# Mutating an antibody Fv against a NifU C-terminal domain protein

The target was a bacterial NIF system FeS cluster assembly NifU C-terminal domain-containing protein.

Target sequence: MSLLDQVEAALDTIRPYLLTDGGNVSVEEITPENVVKLKLLGACGSCPMSIMTLKAGIEEAIKKAVPEITGVEAVNLTDIDDPNAVLPENLR

Starting Fv, numbered sequentially along each chain: VH: QVQLVQSGAELKKPGSSVKVSCKASGYTFTKYYMNWVKQAPGQGLEWIGRIVVFDGSTHYNQDFKDKATLTVDKSTNTAYMELSSLRSEDTAVYYCARQIFQHFPDWGQGTLVTVSS VL: DIQMTQSPSTLSASVGDRVTITCKASENIDVLLSWYQQKPGKAPKLLIYGAKNLETGVPSRFSGSGSGTDFTLTISSLQPDDFATYYCGQQLGFPATFGQGTKVEVK

Structure prediction before any mutation:
Amino acid sequence: MSLLDQVEAALDTIRPYLLTDGGNVSVEEITPENVVKLKLLGACGSCPMSIMTLKAGIEEAIKKAVPEITGVEAVNLTDIDDPNAVLPENLR
Amino acid sequence: QVQLVQSGAELKKPGSSVKVSCKASGYTFTKYYMNWVKQAPGQGLEWIGRIVVFDGSTHYNQDFKDKATLTVDKSTNTAYMELSSLRSEDTAVYYCARQIFQHFPDWGQGTLVTVSS
Amino acid sequence: DIQMTQSPSTLSASVGDRVTITCKASENIDVLLSWYQQKPGKAPKLLIYGAKNLETGVPSRFSGSGSGTDFTLTISSLQPDDFATYYCGQQLGFPATFGQGTKVEVK
């Protein structure tokens, strides 16, 4: 089972929670340093307030299931840890 | 490892107040929400409310809106719950619980608050 | 409020038994249902989230199923460590709510 397959399986366990807020996630790549780069998808009515918490929850879910992963980054946001961050319009 | 360590048991008189602490470690405190749950003796679990640690905003169960006040101290990684105007029905074990998405993977050990004359 | 109703309230079982606990939500919560185990004097422990996903470190004899309003926790072969009270819970809306609990005790 590839590293990507394992990451996707981990994401599937939490996707129902994302879909409740009108969002989803796609894996764009896994770097040689085992950093998962993802794209946050869809509309999220509470996304500005929860983007930092959303990314933290996703990262924890991935790392719990796939201990080899060292980090998670969102490639479609400037600073996913910024509590004022909002999704780009093309994800809305 | 994620750890939530709560303050010790309290024995209180009716009409007084109590402030229960929950010190968090093993994760970035400001990135998650903290919840509080009541369990009266021999009873089930009753959600009190939650606090968004980053900005201090709160949501309370209607039944606790005039009873509980949730706060945080980000400098000490500590969440607090204050119970006011204590009555005998406030006797319970109170838990803090860290939220991920819509479930609670980590709980404090509980704080027994006993209210008696 | 979303009411969570568990059945049975108490269940007597022997080691090796297959145990089934049900939880019914008063409205559709999709798969956003969690199961917790609690032993006397201890905090609740998350077993299952998203109706069917085992939390890390939970034995594979535990399984969950269901969606919408009807959910089931199954212990395939009861072990001595499994005598406890079990709660279902949801936090889809406010307030978060739990079932009243199911005590699994020695027959």

All structures and outcomes below were predicted computationally, and none was tested by experiment.

## 1. VL Leu32 to Ala

The starting Fv was the first template, meaning the best design so far. Its VL Leu32, in CDR-L1, lay against target Pro16, Tyr17 and Thr20. On a first look at the prediction, mutation to Ala seemed to hurt binding badly.

No reliable binding pose emerged. Alanine was probably too short to cover this stretch of helix, and Leu32 was kept.

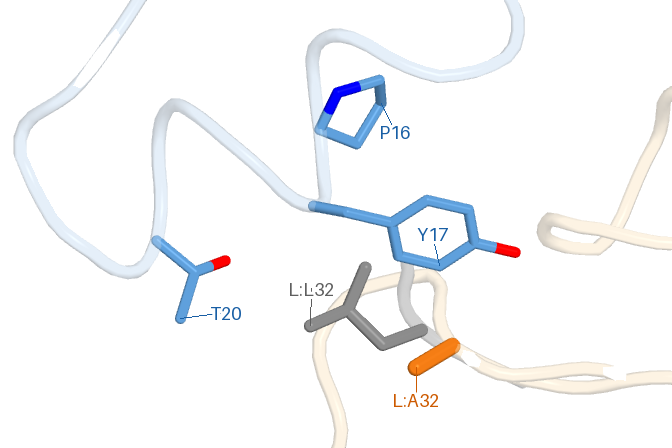
VL Leu32 to Ala, with the old side chain in gray, the new one in orange, and target Pro16, Tyr17 and Thr20 in blue. These views use one predicted model apiece and draw its polar contacts as dashes; the text goes by what most predictions agree on, which may be fewer bonds.

## 2. VH Arg98 to Tyr

VH Arg98, in CDR-H3, formed a salt bridge with target Glu60. The Tyr mutant, set against the template, was predicted to be a far weaker binder.

The Fv could not be placed with confidence. Tyrosine has no positive charge to pair with glutamate, a likely reason for the loss. Arg98 stayed.

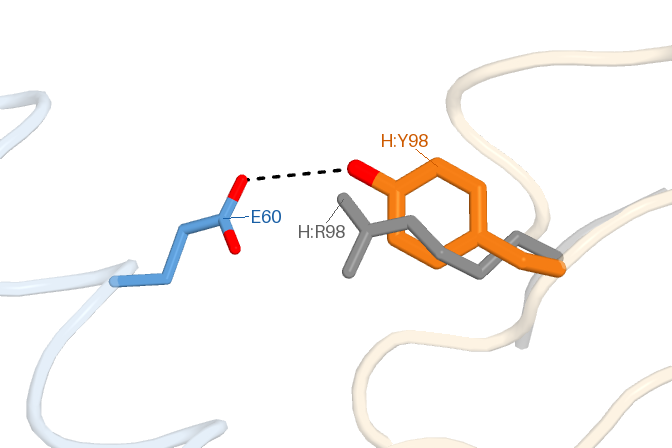
VH Arg98 to Tyr, with target Glu60.

## 3. VH Ile100 to Leu

VH Ile100, in CDR-H3, rested against target Glu60. Carrying Leu there, the Fv had better predicted binding than the template.

Leu100 touched target Gly57 as well as Glu60, and VH Asp106 no longer sat near the like-charged Glu60. Moving the side-chain branch away from the backbone may have improved the fit and eased that repulsion. This mutant became the template.

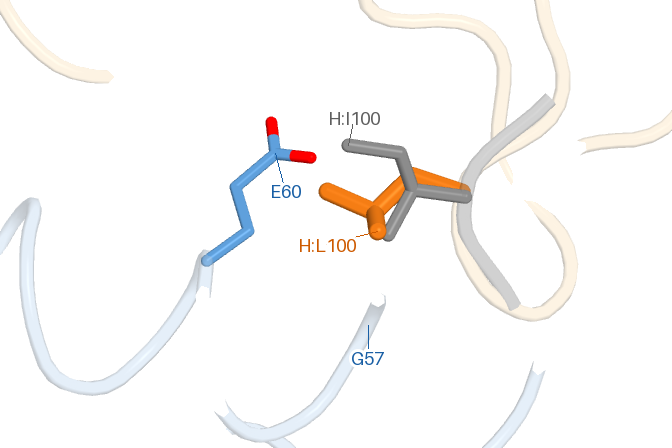
VH Ile100 to Leu, with target Gly57 and Glu60.

## 4. VH Phe101 to Val

VH Phe101, in CDR-H3, nestled among the target's helical residues Ile14, Tyr17, Gly57 and Ile58. Mutation to Val greatly weakened predicted binding.

The modelled complex was too uncertain to interpret. Valine is hydrophobic but probably too small to fill the space the ring had occupied, and the mutation was dropped.

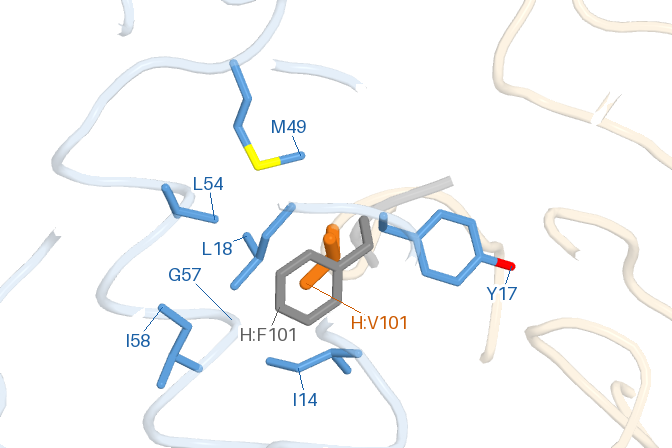
VH Phe101 to Val, with target residues including Ile14, Tyr17, Gly57 and Ile58.

## 5. VH Tyr33 to Asn

In the current template, VH Tyr33 of CDR-H1 hydrogen-bonded to the backbone of target Pro48 and Ser50 and leaned on Met49 and Thr53. Mutation to Asn was highly unfavorable for computed binding.

Asn33 made no consistent contact, presumably because it could not reach the target loop. VH Lys31 also lost a salt bridge to target Asp81, VL Leu32 left target Thr20, and VH Arg98 came near the like-charged target Lys64, suggesting a wider shift. Tyr33 was retained.

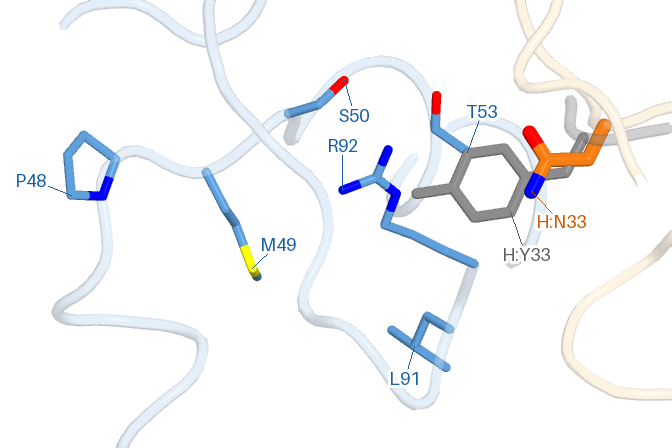
VH Tyr33 to Asn, with target residues including Pro48, Met49, Ser50 and Thr53.

## 6. VL Leu32 to Phe

VL Leu32, which covered target Pro16, Tyr17 and Thr20, was changed to the larger Phe. Here the mutation sharply lowered predicted binding.

Phe32 touched Pro16 and Tyr17 but not Thr20. VH Tyr33 came off target Thr53, and VH Lys31 approached the like-charged target Lys55. The rigid ring may have tilted the Fv. The template was unchanged.

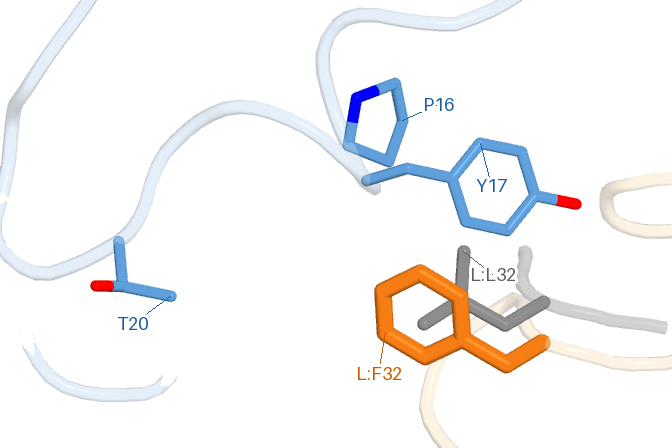
VL Leu32 to Phe, with target Pro16, Tyr17 and Thr20.

## 7. VH Tyr33 to Arg

Arg replaced VH Tyr33, which engaged target Thr53 and the loop from Pro48 to Ser50. A quick reading of the prediction suggested that this hurt binding severely.

No trustworthy pose was found. Since both the short Asn and the long Arg fared poorly, the site probably needed tyrosine's flat ring and hydroxyl as well as its reach. Tyr33 remained.

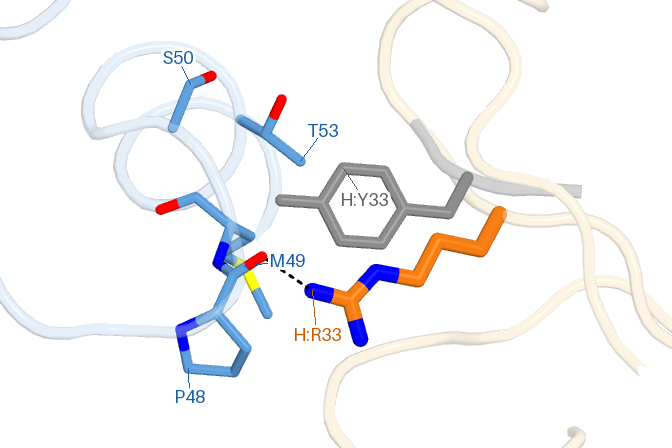
VH Tyr33 to Arg, with target Pro48, Met49, Ser50 and Thr53.

## 8. VH Phe54 to Ile

VH Phe54, in CDR-H2, contacted target Met52 and Pro83. Compared with the template, the Ile mutant was modelled as a weaker binder.

Ile54 held on to Met52 but lost Pro83. The broader aromatic ring seemed better able to span them, and Phe54 was kept.

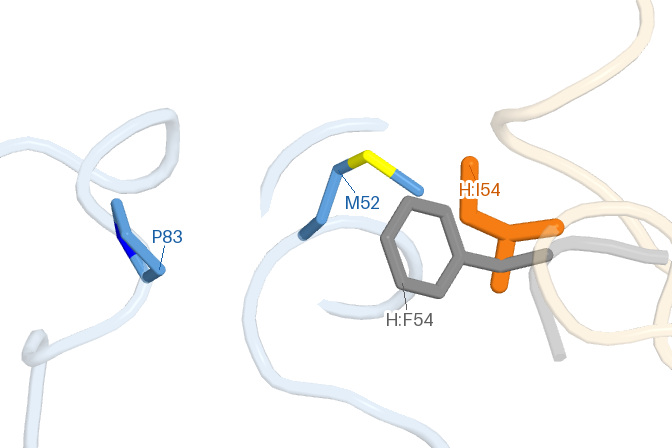
VH Phe54 to Ile, with target Met52 and Pro83.

## 9. VH Phe101 to Gln

VH Phe101, surrounded by target Ile14, Tyr17, Gly57 and Ile58, was changed to Gln. With this mutation, predicted binding was heavily impaired relative to the template.

The Fv found no convincing position on the target. A polar amide would probably give up water for little return in this largely hydrophobic pocket. The mutant was set aside.

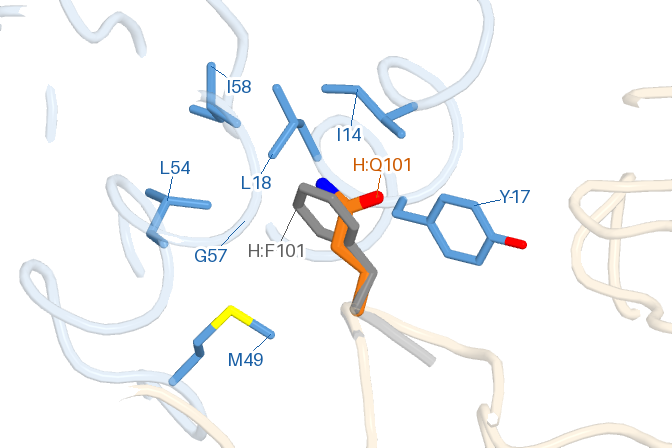
VH Phe101 to Gln, laid onto the template's pose, with target residues including Ile14, Tyr17, Gly57 and Ile58.

## 10. VH Tyr32 to Arg

VH Tyr32, in CDR-H1, lay on target Ala56 and hydrogen-bonded to its backbone and to target Glu60. Mutation to Arg weakened computed binding by a wide margin.

The pose was unreliable. Although arginine could in principle pair with Glu60, it probably could not reproduce tyrosine's packing and hydrogen-bond geometry. Tyr32 stayed.

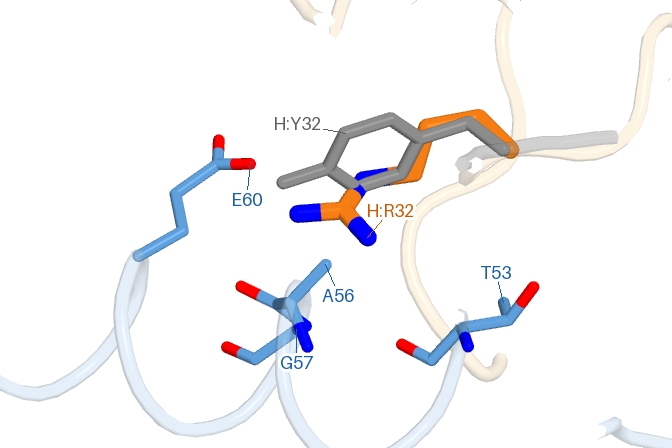
VH Tyr32 to Arg, laid onto the template's pose, with target Thr53, Ala56, Gly57 and Glu60.

## 11. VL Asn53 to Gln

VL Asn53, in CDR-L2, touched target Thr13 and hydrogen-bonded to its backbone. Mutation to Gln was predicted to be unfavorable for binding.

Gln53 still touched Thr13, but the backbone hydrogen bond disappeared, as did the bond from VL Tyr49 to Thr13. The extra methylene likely carried the amide past its partner. Asn53 was retained.

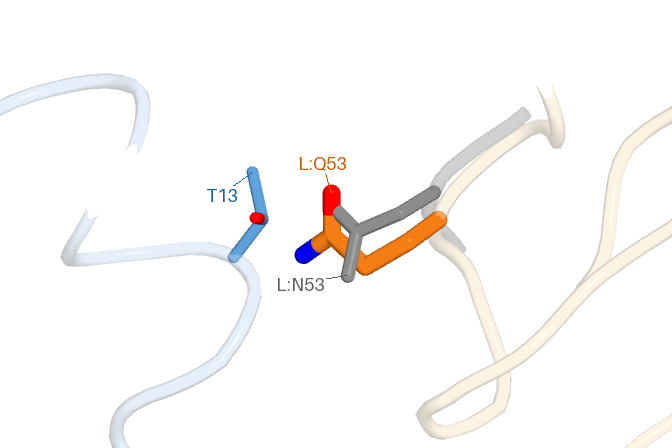
VL Asn53 to Gln, with target Thr13.

## 12. VH Phe101 to Glu

Glu replaced VH Phe101 in the pocket lined by target Ile14, Tyr17, Gly57 and Ile58. Here the mutation lowered expected binding steeply.

No dependable complex was obtained. Burying a negative charge among nonpolar groups is costly, which probably compounded the loss of the ring. The template stood.

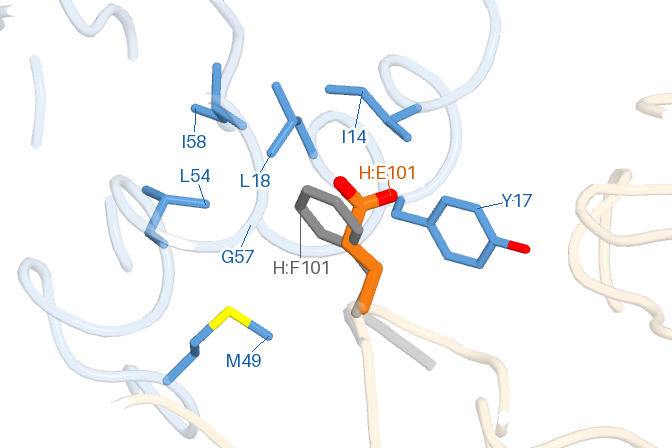
VH Phe101 to Glu, laid onto the template's pose, with target residues including Ile14, Tyr17, Gly57 and Ile58.

## 13. VH Phe101 to Ile

VH Phe101, in contact with target Ile14, Tyr17, Gly57 and Ile58, was mutated to Ile. At a glance, the change seemed to do great harm to predicted binding.

Ile101 kept Ile14, Tyr17 and Gly57 and gained target Met49, but missed Ile58. VH His103 also lost its hydrogen bond and packing with target Tyr17. Together with the Val, Gln and Glu mutants, this suggested that the pocket needed the ring's size and shape as well as its hydrophobicity. Phe101 remained.

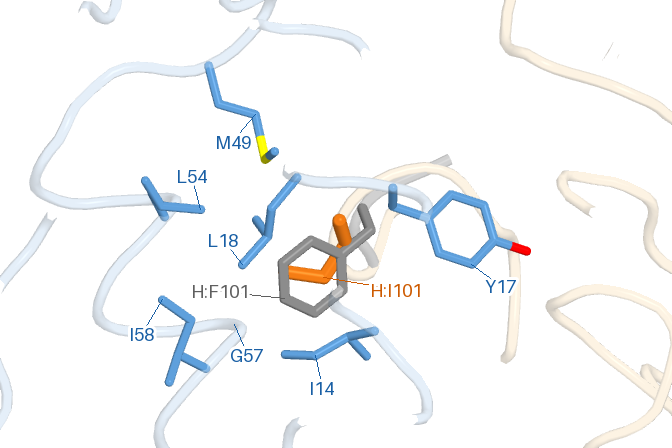
VH Phe101 to Ile, with target residues including Ile14, Tyr17, Met49, Gly57 and Ile58.

## 14. VL Leu32 to Met

VL Leu32 sat against target Pro16, Tyr17 and Thr20. The Met mutant, set beside the template, was predicted to be a weaker binder.

Met32 kept Pro16 and Tyr17 but lost Thr20. Being flexible and close to leucine in size, methionine may have fitted better than Ala or Phe, while still lacking leucine's branched shape. Leu32 was kept.

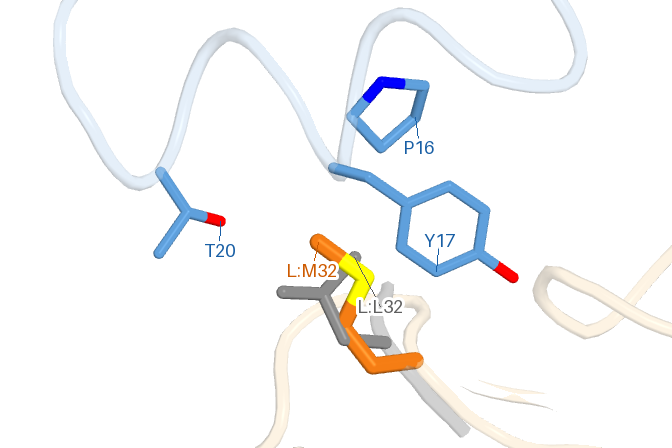
VL Leu32 to Met, with target Pro16, Tyr17 and Thr20.

## 15. VL Leu92 to Arg

VL Leu92, in CDR-L3, only grazed target Thr20. Carrying Arg instead, the Fv showed improved computed binding relative to the template.

Arg92 settled against Thr20, while VL Tyr49 lost its hydrogen bond to target Thr13. A long side chain with a charged tip may have suited this edge of the interface, though the contacts did not fully explain the gain. This mutant became the template.

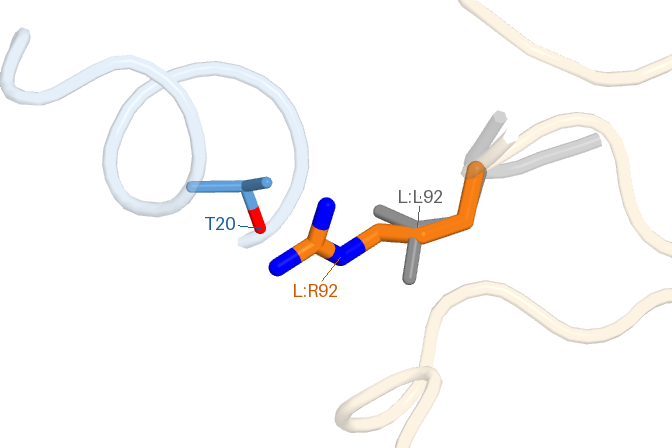
VL Leu92 to Arg, with target Thr20.

## 16. VH His103 to Phe

VH His103, in CDR-H3, pressed against target Tyr17 and hydrogen-bonded to it. Mutation to Phe strengthened predicted binding.

Phe103 gave up the hydrogen bond but stayed against Tyr17, and VH Phe101 gained contact with target Leu18. The larger, less polar ring may have helped seat Phe101 in its pocket. The mutation was carried forward.

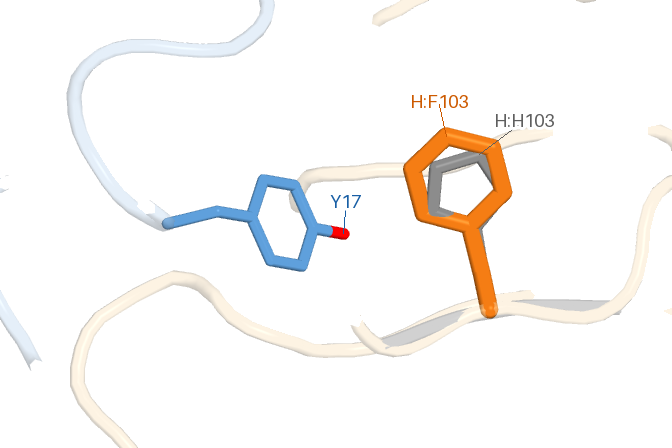
VH His103 to Phe, with target Tyr17.

## The final design and what the predictions favored

The best design combined VH Ile100 to Leu, VH His103 to Phe and VL Leu92 to Arg. It was predicted to bind far better than the starting Fv, with a confidently modelled interface.

Final Fv: VH: QVQLVQSGAELKKPGSSVKVSCKASGYTFTKYYMNWVKQAPGQGLEWIGRIVVFDGSTHYNQDFKDKATLTVDKSTNTAYMELSSLRSEDTAVYYCARQLFQFFPDWGQGTLVTVSS VL: DIQMTQSPSTLSASVGDRVTITCKASENIDVLLSWYQQKPGKAPKLLIYGAKNLETGVPSRFSGSGSGTDFTLTISSLQPDDFATYYCGQQRGFPATFGQGTKVEVK

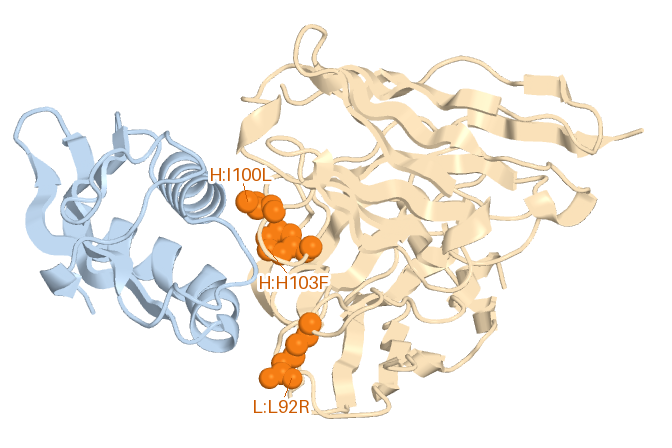
The final complex, with the target in pale blue, the Fv in pale orange and the mutated side chains as orange spheres.

The predictions favored a hydrophobic CDR-H3 built around VH Phe101, whose ring lay among target Ile14, Tyr17, Leu18, Gly57 and Ile58. Beside it, they preferred VH Leu100 against target Gly57 and Glu60, and a nonpolar ring at VH position 103 against target Tyr17.

Around that core, they favored the positive charge of VH Arg98 opposite target Glu60, and tyrosines at VH positions 32 and 33 that could both pack and hydrogen-bond to the target backbone. VH Phe54 was preferred for spanning target Met52 and Pro83. In VL, they favored the medium-sized, branched Leu32 over target Pro16, Tyr17 and Thr20, and the short amide of Asn53 at target Thr13. VL Arg92 was also preferred, although it was not among the final model's clear contacts and its role remained uncertain.

The predictions argued against smaller, polar or charged replacements for the VH aromatics at positions 32, 33, 54 and 101. They also disfavored removing the charge of VH Arg98, lengthening VL Asn53, or changing the size or shape of VL Leu32.